# Mutating a nanobody against a Vibrio DUF2190 family protein

A protein surface that mixes greasy and polar groups poses a double problem: a binder must cover the nonpolar patches closely without stranding charges or hydrogen-bonding groups. This site, on a DUF2190 family protein from Vibrio, is such a surface, built from strands and loops. The structures and binding effects described here come from computation, not experiment.

Target sequence: MRKLYDGKSLTLKAPAGGVTKGKLIKFGDMVLLPAETAKQGEEFTGLFSGIYGDLAIDSGSTPQYAGEKAFLKDGTHELTTSATGNTHCGYFVTTDSEKALILQGLG

Starting nanobody: QVQLVESGGGLVQAGGSLKVSCAASGRIGEDYVMAWFRQAPGKEREFVSGIILTFFTNYADSVKGRFTISRDNTKNTVSLQMDSLKPEDTAVYYCAAVSILGFGGRDAEDWAYWGQGTQVTVSS

The predicted pose of the binder on its target:
Amino acid sequence: MRKLYDGKSLTLKAPAGGVTKGKLIKFGDMVLLPAETAKQGEEFTGLFSGIYGDLAIDSGSTPQYAGEKAFLKDGTHELTTSATGNTHCGYFVTTDSEKALILQGLG
Amino acid sequence: QVQLVESGGGLVQAGGSLKVSCAASGRIGEDYVMAWFRQAPGKEREFVSGIILTFFTNYADSVKGRFTISRDNTKNTVSLQMDSLKPEDTAVYYCAAVSILGFGGRDAEDWAYWGQGTQVTVSS
Repeated sequence: MRKLYDGKSLTLKAPAGGVTKGKLIKFGDMVLLPAETAKQGEEFTGLFSGIYGDLAIDSGSTPQYAGEKAFLKDGTHELTTSATGNTHCGYFVTTDSEKALILQGLG
Repeated sequence: QVQLVESGGGLVQAGGSLKVSCAASGRIGEDYVMAWFRQAPGKEREFVSGIILTFFTNYADSVKGRFTISRDNTKNTVSLQMDSLKPEDTAVYYCAAVSILGFGGRDAEDWAYWGQGTQVTVSS
């Protein structure tokens, strides 16, 4: 992950399977971006706002413009443009050379 | 305490160019997404172009390749350079703003702050 705009975070205990730095997770009704890798039960910092680049995007998704809705693909760490069955987590921001997420992980 | 003030509108011949500018004051700074909307007579206000930070730009399909949005955070201004103007571009152009973390897309209802608008008229 690459930070483009400072956001806010929570300190939480890592769920079953742990967390990996820079891989988005669903945590209850939230979408969080772990700032560090942690094993199950260890504390980690989960970012819930800001702008971040170098995130995984589902290969079937092609964000077309900045401001397009972004969703976490259920059961994955990947962003998708598809709303059905997935969790809204913010908006894509794009240039010809860069794709990033405005993270809005608390709803 | 928060104001957006547009300037630079006017009458121009088709094929010509015009630059509109928006001065932001108060708490509107780099933490805000800035955009241009326009409203032609009898139509809804429509998204034209937006800028996030100084470099994430986007454009409605109808203006892509002809219009260029830019932002100067030192002067707290956003500008829209409009080239190859067509009569269909005739509208009141509005500057709009919303916080980055409250951003909700391209619908006019998702934007928190608005200027008074500046008239752009393109004659044949």

Numbering runs sequentially along each chain rather than following an antibody scheme. The nanobody reaches the target with all three binding loops, CDR1, CDR2 and CDR3. Every mutation is in the nanobody, and each variant is made from, and compared with, the best design so far.

## L101W

Does the L101W variant bind less or more avidly than the starting design? Far less avidly, by prediction. In CDR3, L101 lies against target Y5 and S49, and its backbone hydrogen-bonds to target Q104. With tryptophan, no reliable binding arrangement emerges, perhaps because the double ring is too bulky.

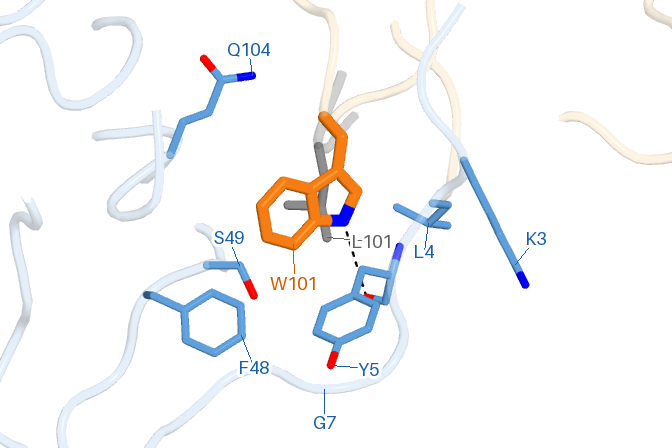
L101W near target Y5, S49 and Q104, with the old side chain gray, the new one orange and target residues blue. Here and below, any dashes link polar atoms that lie close in one sampled model; the discussion ignores those that don't recur across predictions.

## L101N

Does L101N improve, impair or maintain binding? It likely impairs predicted binding severely, leaving the complex uncertain. Asparagine is close to leucine in size, so bulk cannot be the whole story here. Its short polar side chain may lose the contact with target Y5 without reaching a new partner.

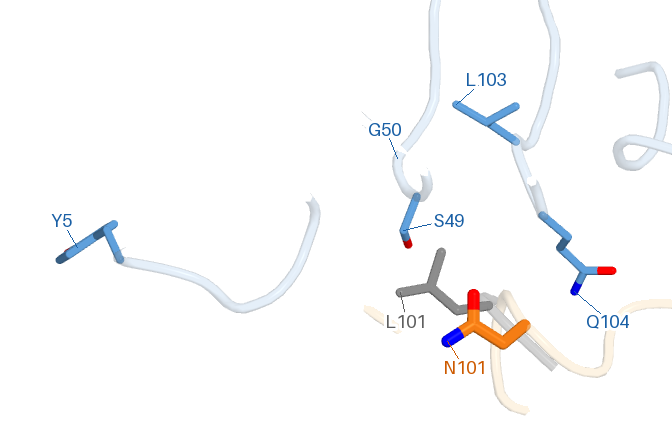
L101N near target Y5, S49 and Q104.

## I52A

Would I52A make the binder better? Probably not; the prediction is far worse. I52, in CDR2, rests on target V93, whereas the alanine variant finds no dependable fit. A lone methyl group probably leaves this hydrophobic contact underfilled.

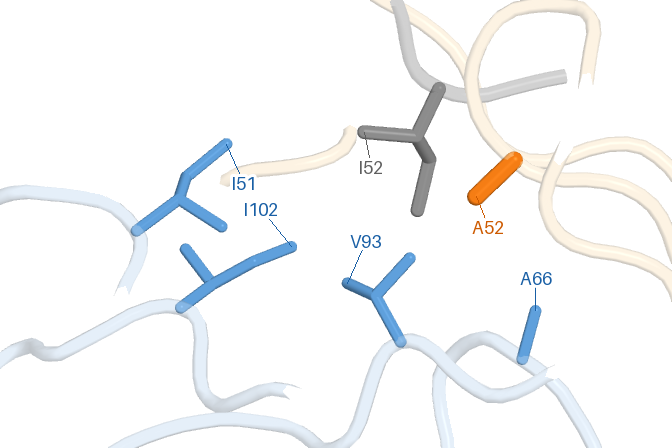
I52A near target V93 and I102.

## L53P

Is the L53P variant a less or more avid binder? It is predicted to be far less avid. L53 only grazes target L4, Y5 and I51, yet proline leaves the binding arrangement unresolved. Its ring restricts the backbone and may distort CDR2.

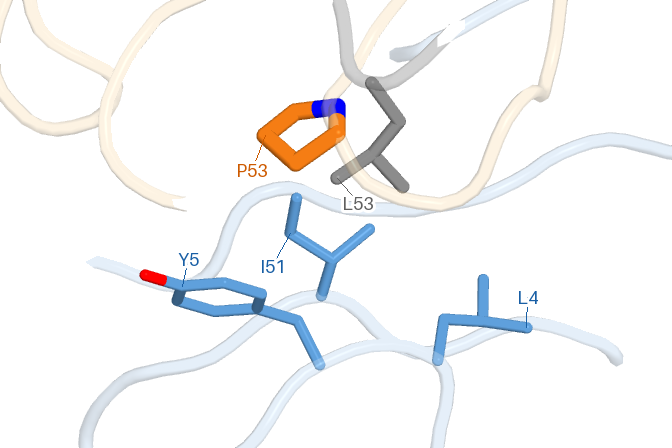
L53P near target L4, Y5 and I51.

## G104W

Is G104W likely to improve, impair or maintain binding? The model suggests a large impairment, with no credible complex. The backbone of G104, in CDR3, hydrogen-bonds to target Y91. Glycine allows close approach and unusual backbone angles, and tryptophan may permit neither.

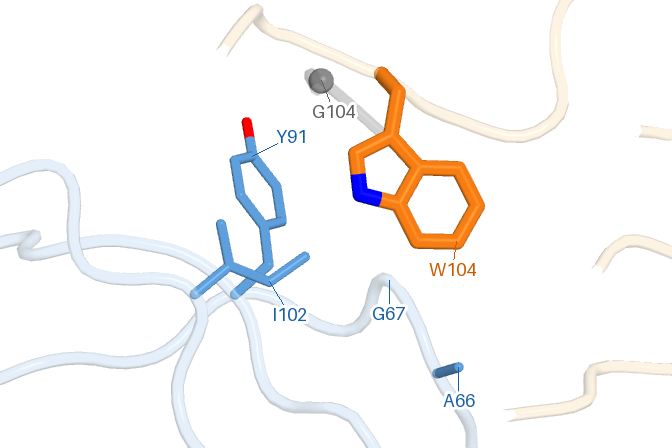
G104W near target G67, Y91 and I102.

## F56S

Would F56S give a better binder? Probably not; it looks far worse in the model. The CDR2 residue F56 spreads across target L4, V93, T94, T95 and E98. Small, polar serine cannot cover that area, which plausibly explains why no convincing complex forms.

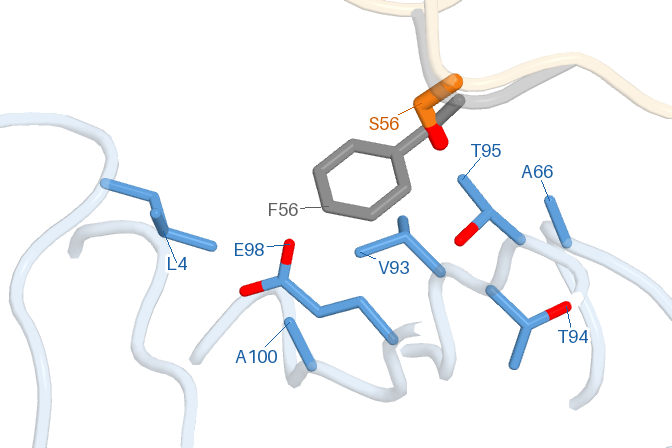
F56S laid onto the earlier design's pose, near target L4, V93, T94, T95 and E98.

## I100R

Does the I100R variant hold the target less or more avidly? The prediction is far less avidly. I100, in CDR3, nestles against target Y5 and I51. Arginine brings a long, charged side chain to this largely nonpolar spot, a possible reason the variant cannot be placed reliably.

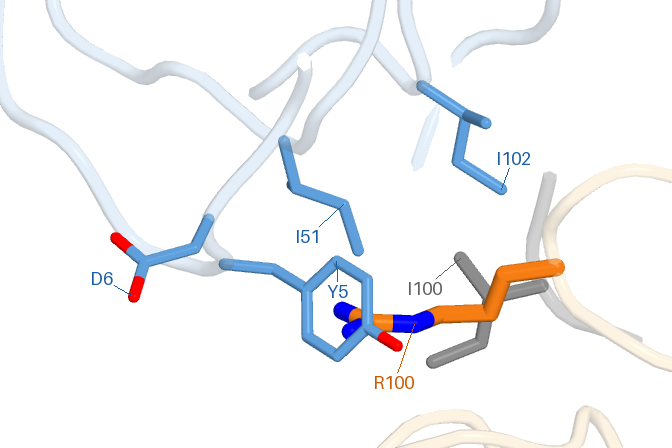
I100R laid onto the earlier design's pose, near target Y5 and I51.

## G104F

Should G104F improve, impair or maintain binding? It is expected to impair it greatly. Like tryptophan, phenylalanine yields no trustworthy complex, suggesting that the backbone's approach to target Y91 leaves no room for a ring.

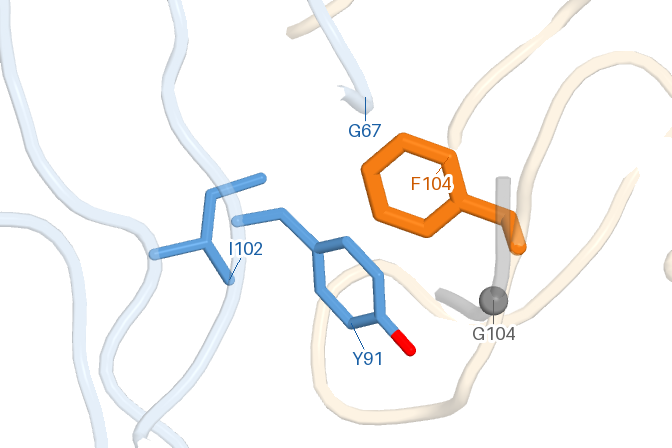
G104F near target G67, Y91 and I102.

## L53N

Would L53N make a better binder? Probably not; it is predicted to be far worse, with no well-defined fit. Asparagine lacks proline's rigidity, so leucine's nonpolar character beside target L4, Y5 and I51 may matter more than its light contact implies.

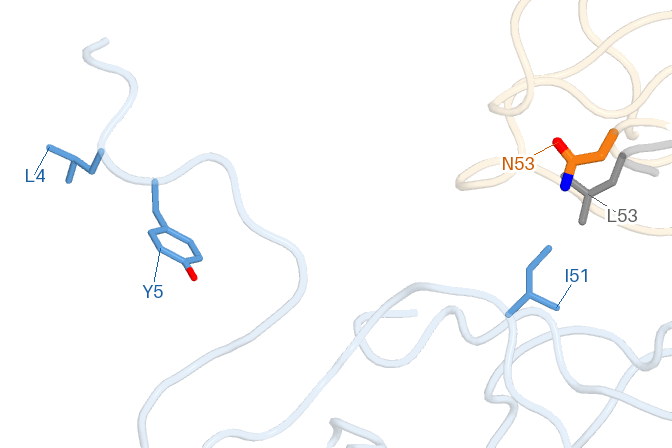
L53N near target L4, Y5 and I51.

## L101R and G104F

Does the variant with L101R and G104F bind less or more avidly? Far less avidly, in the model. Neither the contacts of L101 nor the G104 hydrogen bond to target Y91 can be followed into a reliable complex. G104F does this alone, so arginine's own effect remains unknown.

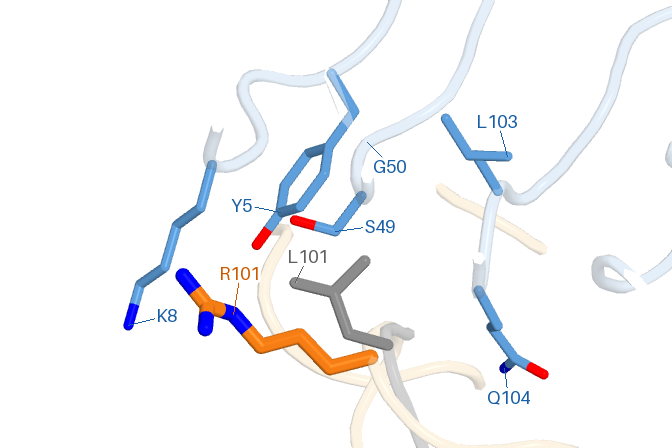
L101R laid onto the earlier design's pose, near target Y5, K8, S49 and Q104.

## G105L

Will G105L improve, impair or maintain binding? A severe impairment is predicted. G105 just brushes target G67 and Y91, but with leucine the docking becomes uncertain. Such faint contacts explain little; CDR3 may need glycine's small size or flexibility here.

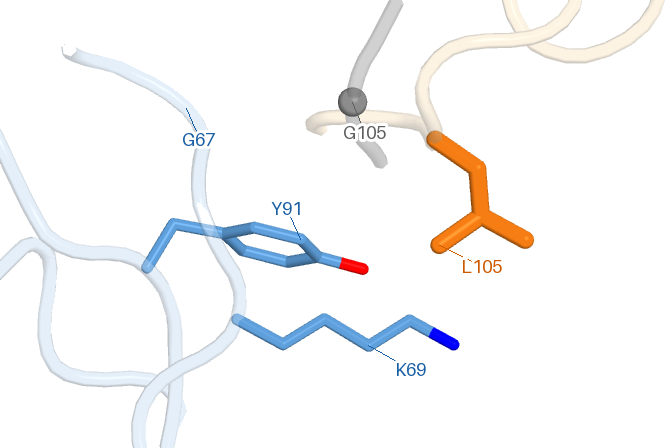
G105L laid onto the earlier design's pose, near target G67 and Y91.

## L53Y

Would L53Y improve the binder? Probably not; the computed result is far worse, without a settled complex. Tyrosine offers plenty of nonpolar surface, but its long, flat ring may suit the space by target L4, Y5 and I51 less well than leucine does.

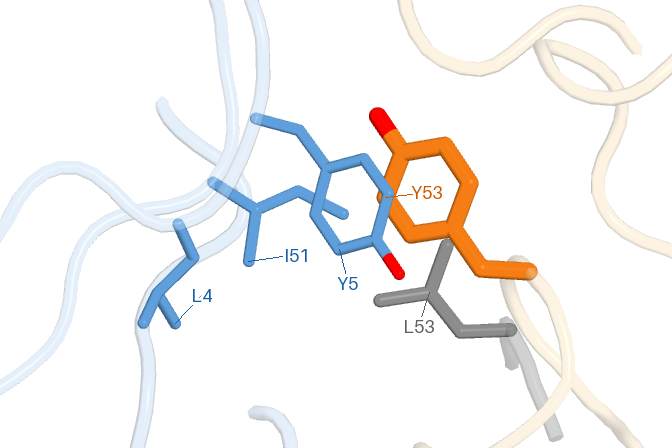
L53Y near target L4, Y5 and I51.

## N58S

Does the N58S variant bind less or more avidly? More avidly, the model predicts. In CDR2, N58 sits against target A66, while serine makes only glancing contact. The contacts do not explain the gain, though a smaller side chain might ease crowding. N58S is carried forward.

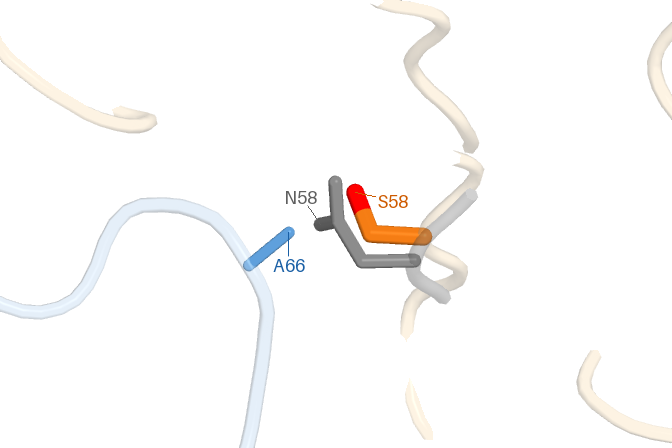
N58S near target A66.

## F55R and L101E

Do F55R and L101E together improve, impair or maintain binding? They likely improve predicted binding. F55, in CDR2, only skims target T95; arginine forms a salt bridge with target E98, despite the like charge of target R2 nearby. E101 trades leucine's contacts with target Y5 and S49 for a salt bridge to target K8, keeping the backbone bond to target Q104. Nanobody L53 also settles against target I51.

Complementary charges plausibly account for the gain, but neither mutation can take the credit alone. Both are kept.

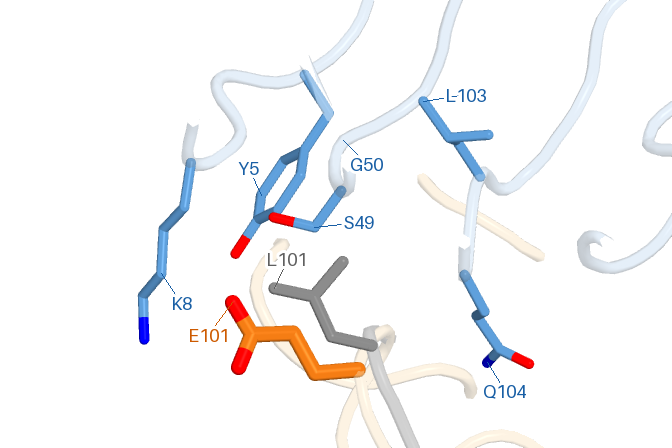
L101E near target Y5, K8, S49 and Q104.

## E101T

Would E101T make the binder better? Probably not; its prediction is far worse. Threonine keeps the backbone bond to target Q104 but loses the salt bridge to target K8. Nanobody D31 also stops resting against target Y5, and G104 loses its bond to target Y91. Position 101 seems to need either glutamate's charge pairing or leucine's nonpolar fit, and threonine supplies neither.

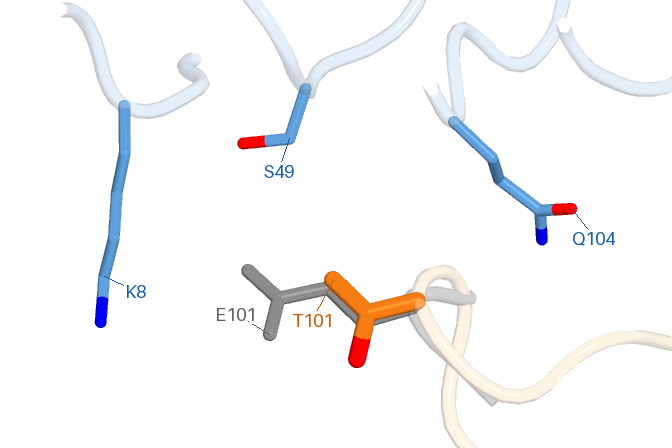
E101T near target K8, S49 and Q104.

## I52V

Is the I52V variant less or more avid than the best design so far? More avid, by prediction. I52 now touches both target V93 and I102, and valine does the same, so the contacts leave the gain unexplained. Valine may fit more comfortably while retaining the branched hydrophobic surface that alanine lacks. I52V is kept.

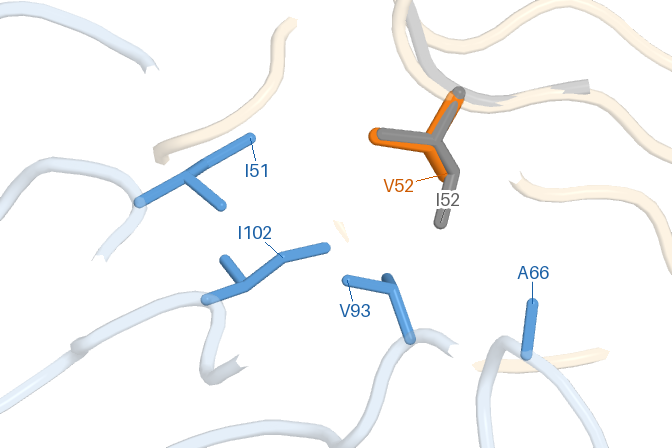
I52V near target V93 and I102.

## D31E and L53Y

Do D31E and L53Y together improve, impair or maintain binding? They are expected to impair it greatly. D31, in CDR1, rests against target Y5 and hydrogen-bonds to it, while the longer glutamate makes no lasting contact. Y53 still meets target Y5 and I51 but loses target L4.

Nanobody I100 gains contact with target I102, and R106 a hydrogen bond to the backbone of target A66, evidently without compensating. L53Y also fares badly alone in the starting design, so the cost of D31E is uncertain.

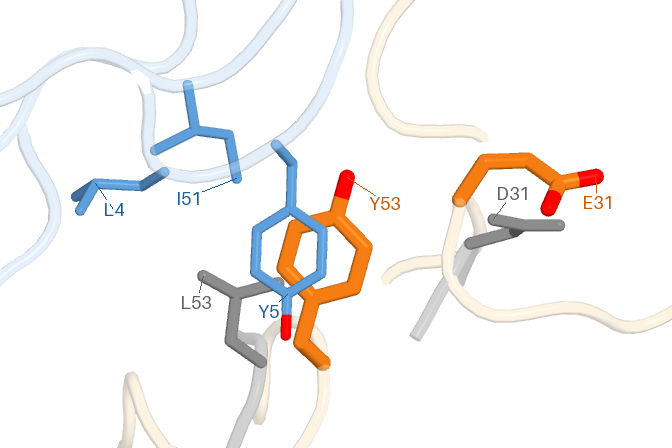
L53Y and D31E near target L4, Y5 and I51.

## R106F

Would R106F make the binder better? Probably not; predicted binding looks about unchanged. This CDR3 position exchanges arginine's contact with target Y65 for phenylalanine's with target G67. The trade seems even, suggesting that the charge is dispensable. R106 stays.

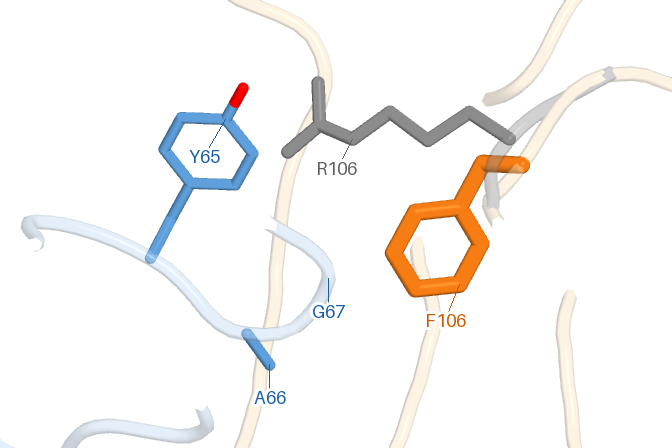
R106F near target Y65 and G67.

## D31V and I100L

Does the variant with D31V and I100L bind less or more avidly? Less avidly, according to the model. V31 still touches target Y5, but its side chain cannot hydrogen-bond. L100 keeps isoleucine's contacts with target Y5 and I51 and its backbone bond to target Q104, and adds target I102. The lost hydrogen bond is a plausible cause, though the two mutations are not separated. Neither is kept.

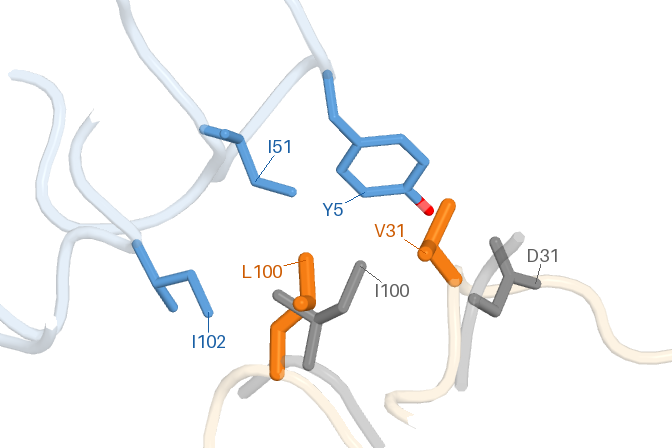
I100L and D31V near target Y5, I51 and I102.

## The resulting design

The best design overall carries I52V, F55R, N58S and L101E. It is predicted to bind far better than the start, with a confidently modelled interface.

Final nanobody: QVQLVESGGGLVQAGGSLKVSCAASGRIGEDYVMAWFRQAPGKEREFVSGIVLTRFTSYADSVKGRFTISRDNTKNTVSLQMDSLKPEDTAVYYCAAVSIEGFGGRDAEDWAYWGQGTQVTVSS

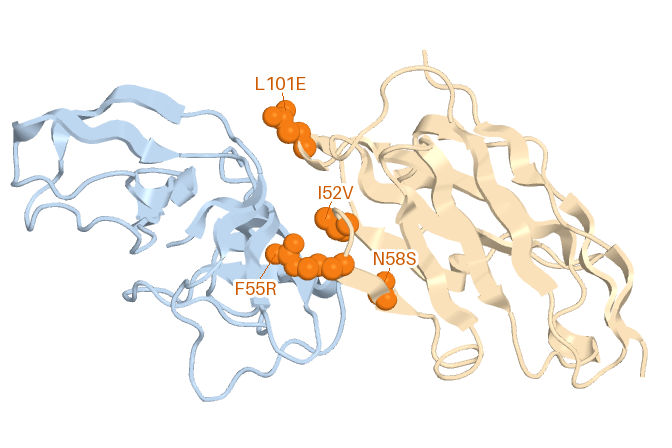
The whole final complex, with the target pale blue, the nanobody pale orange and side chains that differ from the start as orange spheres.

## What this target wants from a binder

The predictions favor closely sized hydrophobic side chains: valine at nanobody position 52 against target V93 and I102, leucine at 53 and isoleucine at 100 against target Y5 and I51, and phenylalanine at 56 across the patch around target V93. Nanobody F103, never mutated, covers target G67, Y91 and I102.

Around these, they favor R55 and E101, introduced together, opposite target E98 and K8, and a small serine at 58. D31 seems worth keeping for its hydrogen bond to target Y5. Glycines at 104 and 105 appear to suit a CDR3 whose backbone bonds to target Y91 and Q104, while position 106 accepts arginine or phenylalanine.

The predictions argue against bulk at those glycines, alanine at 52, serine at 56 and arginine at 100. They also disfavor proline, asparagine or tyrosine at 53, and tryptophan or short polar side chains at 101.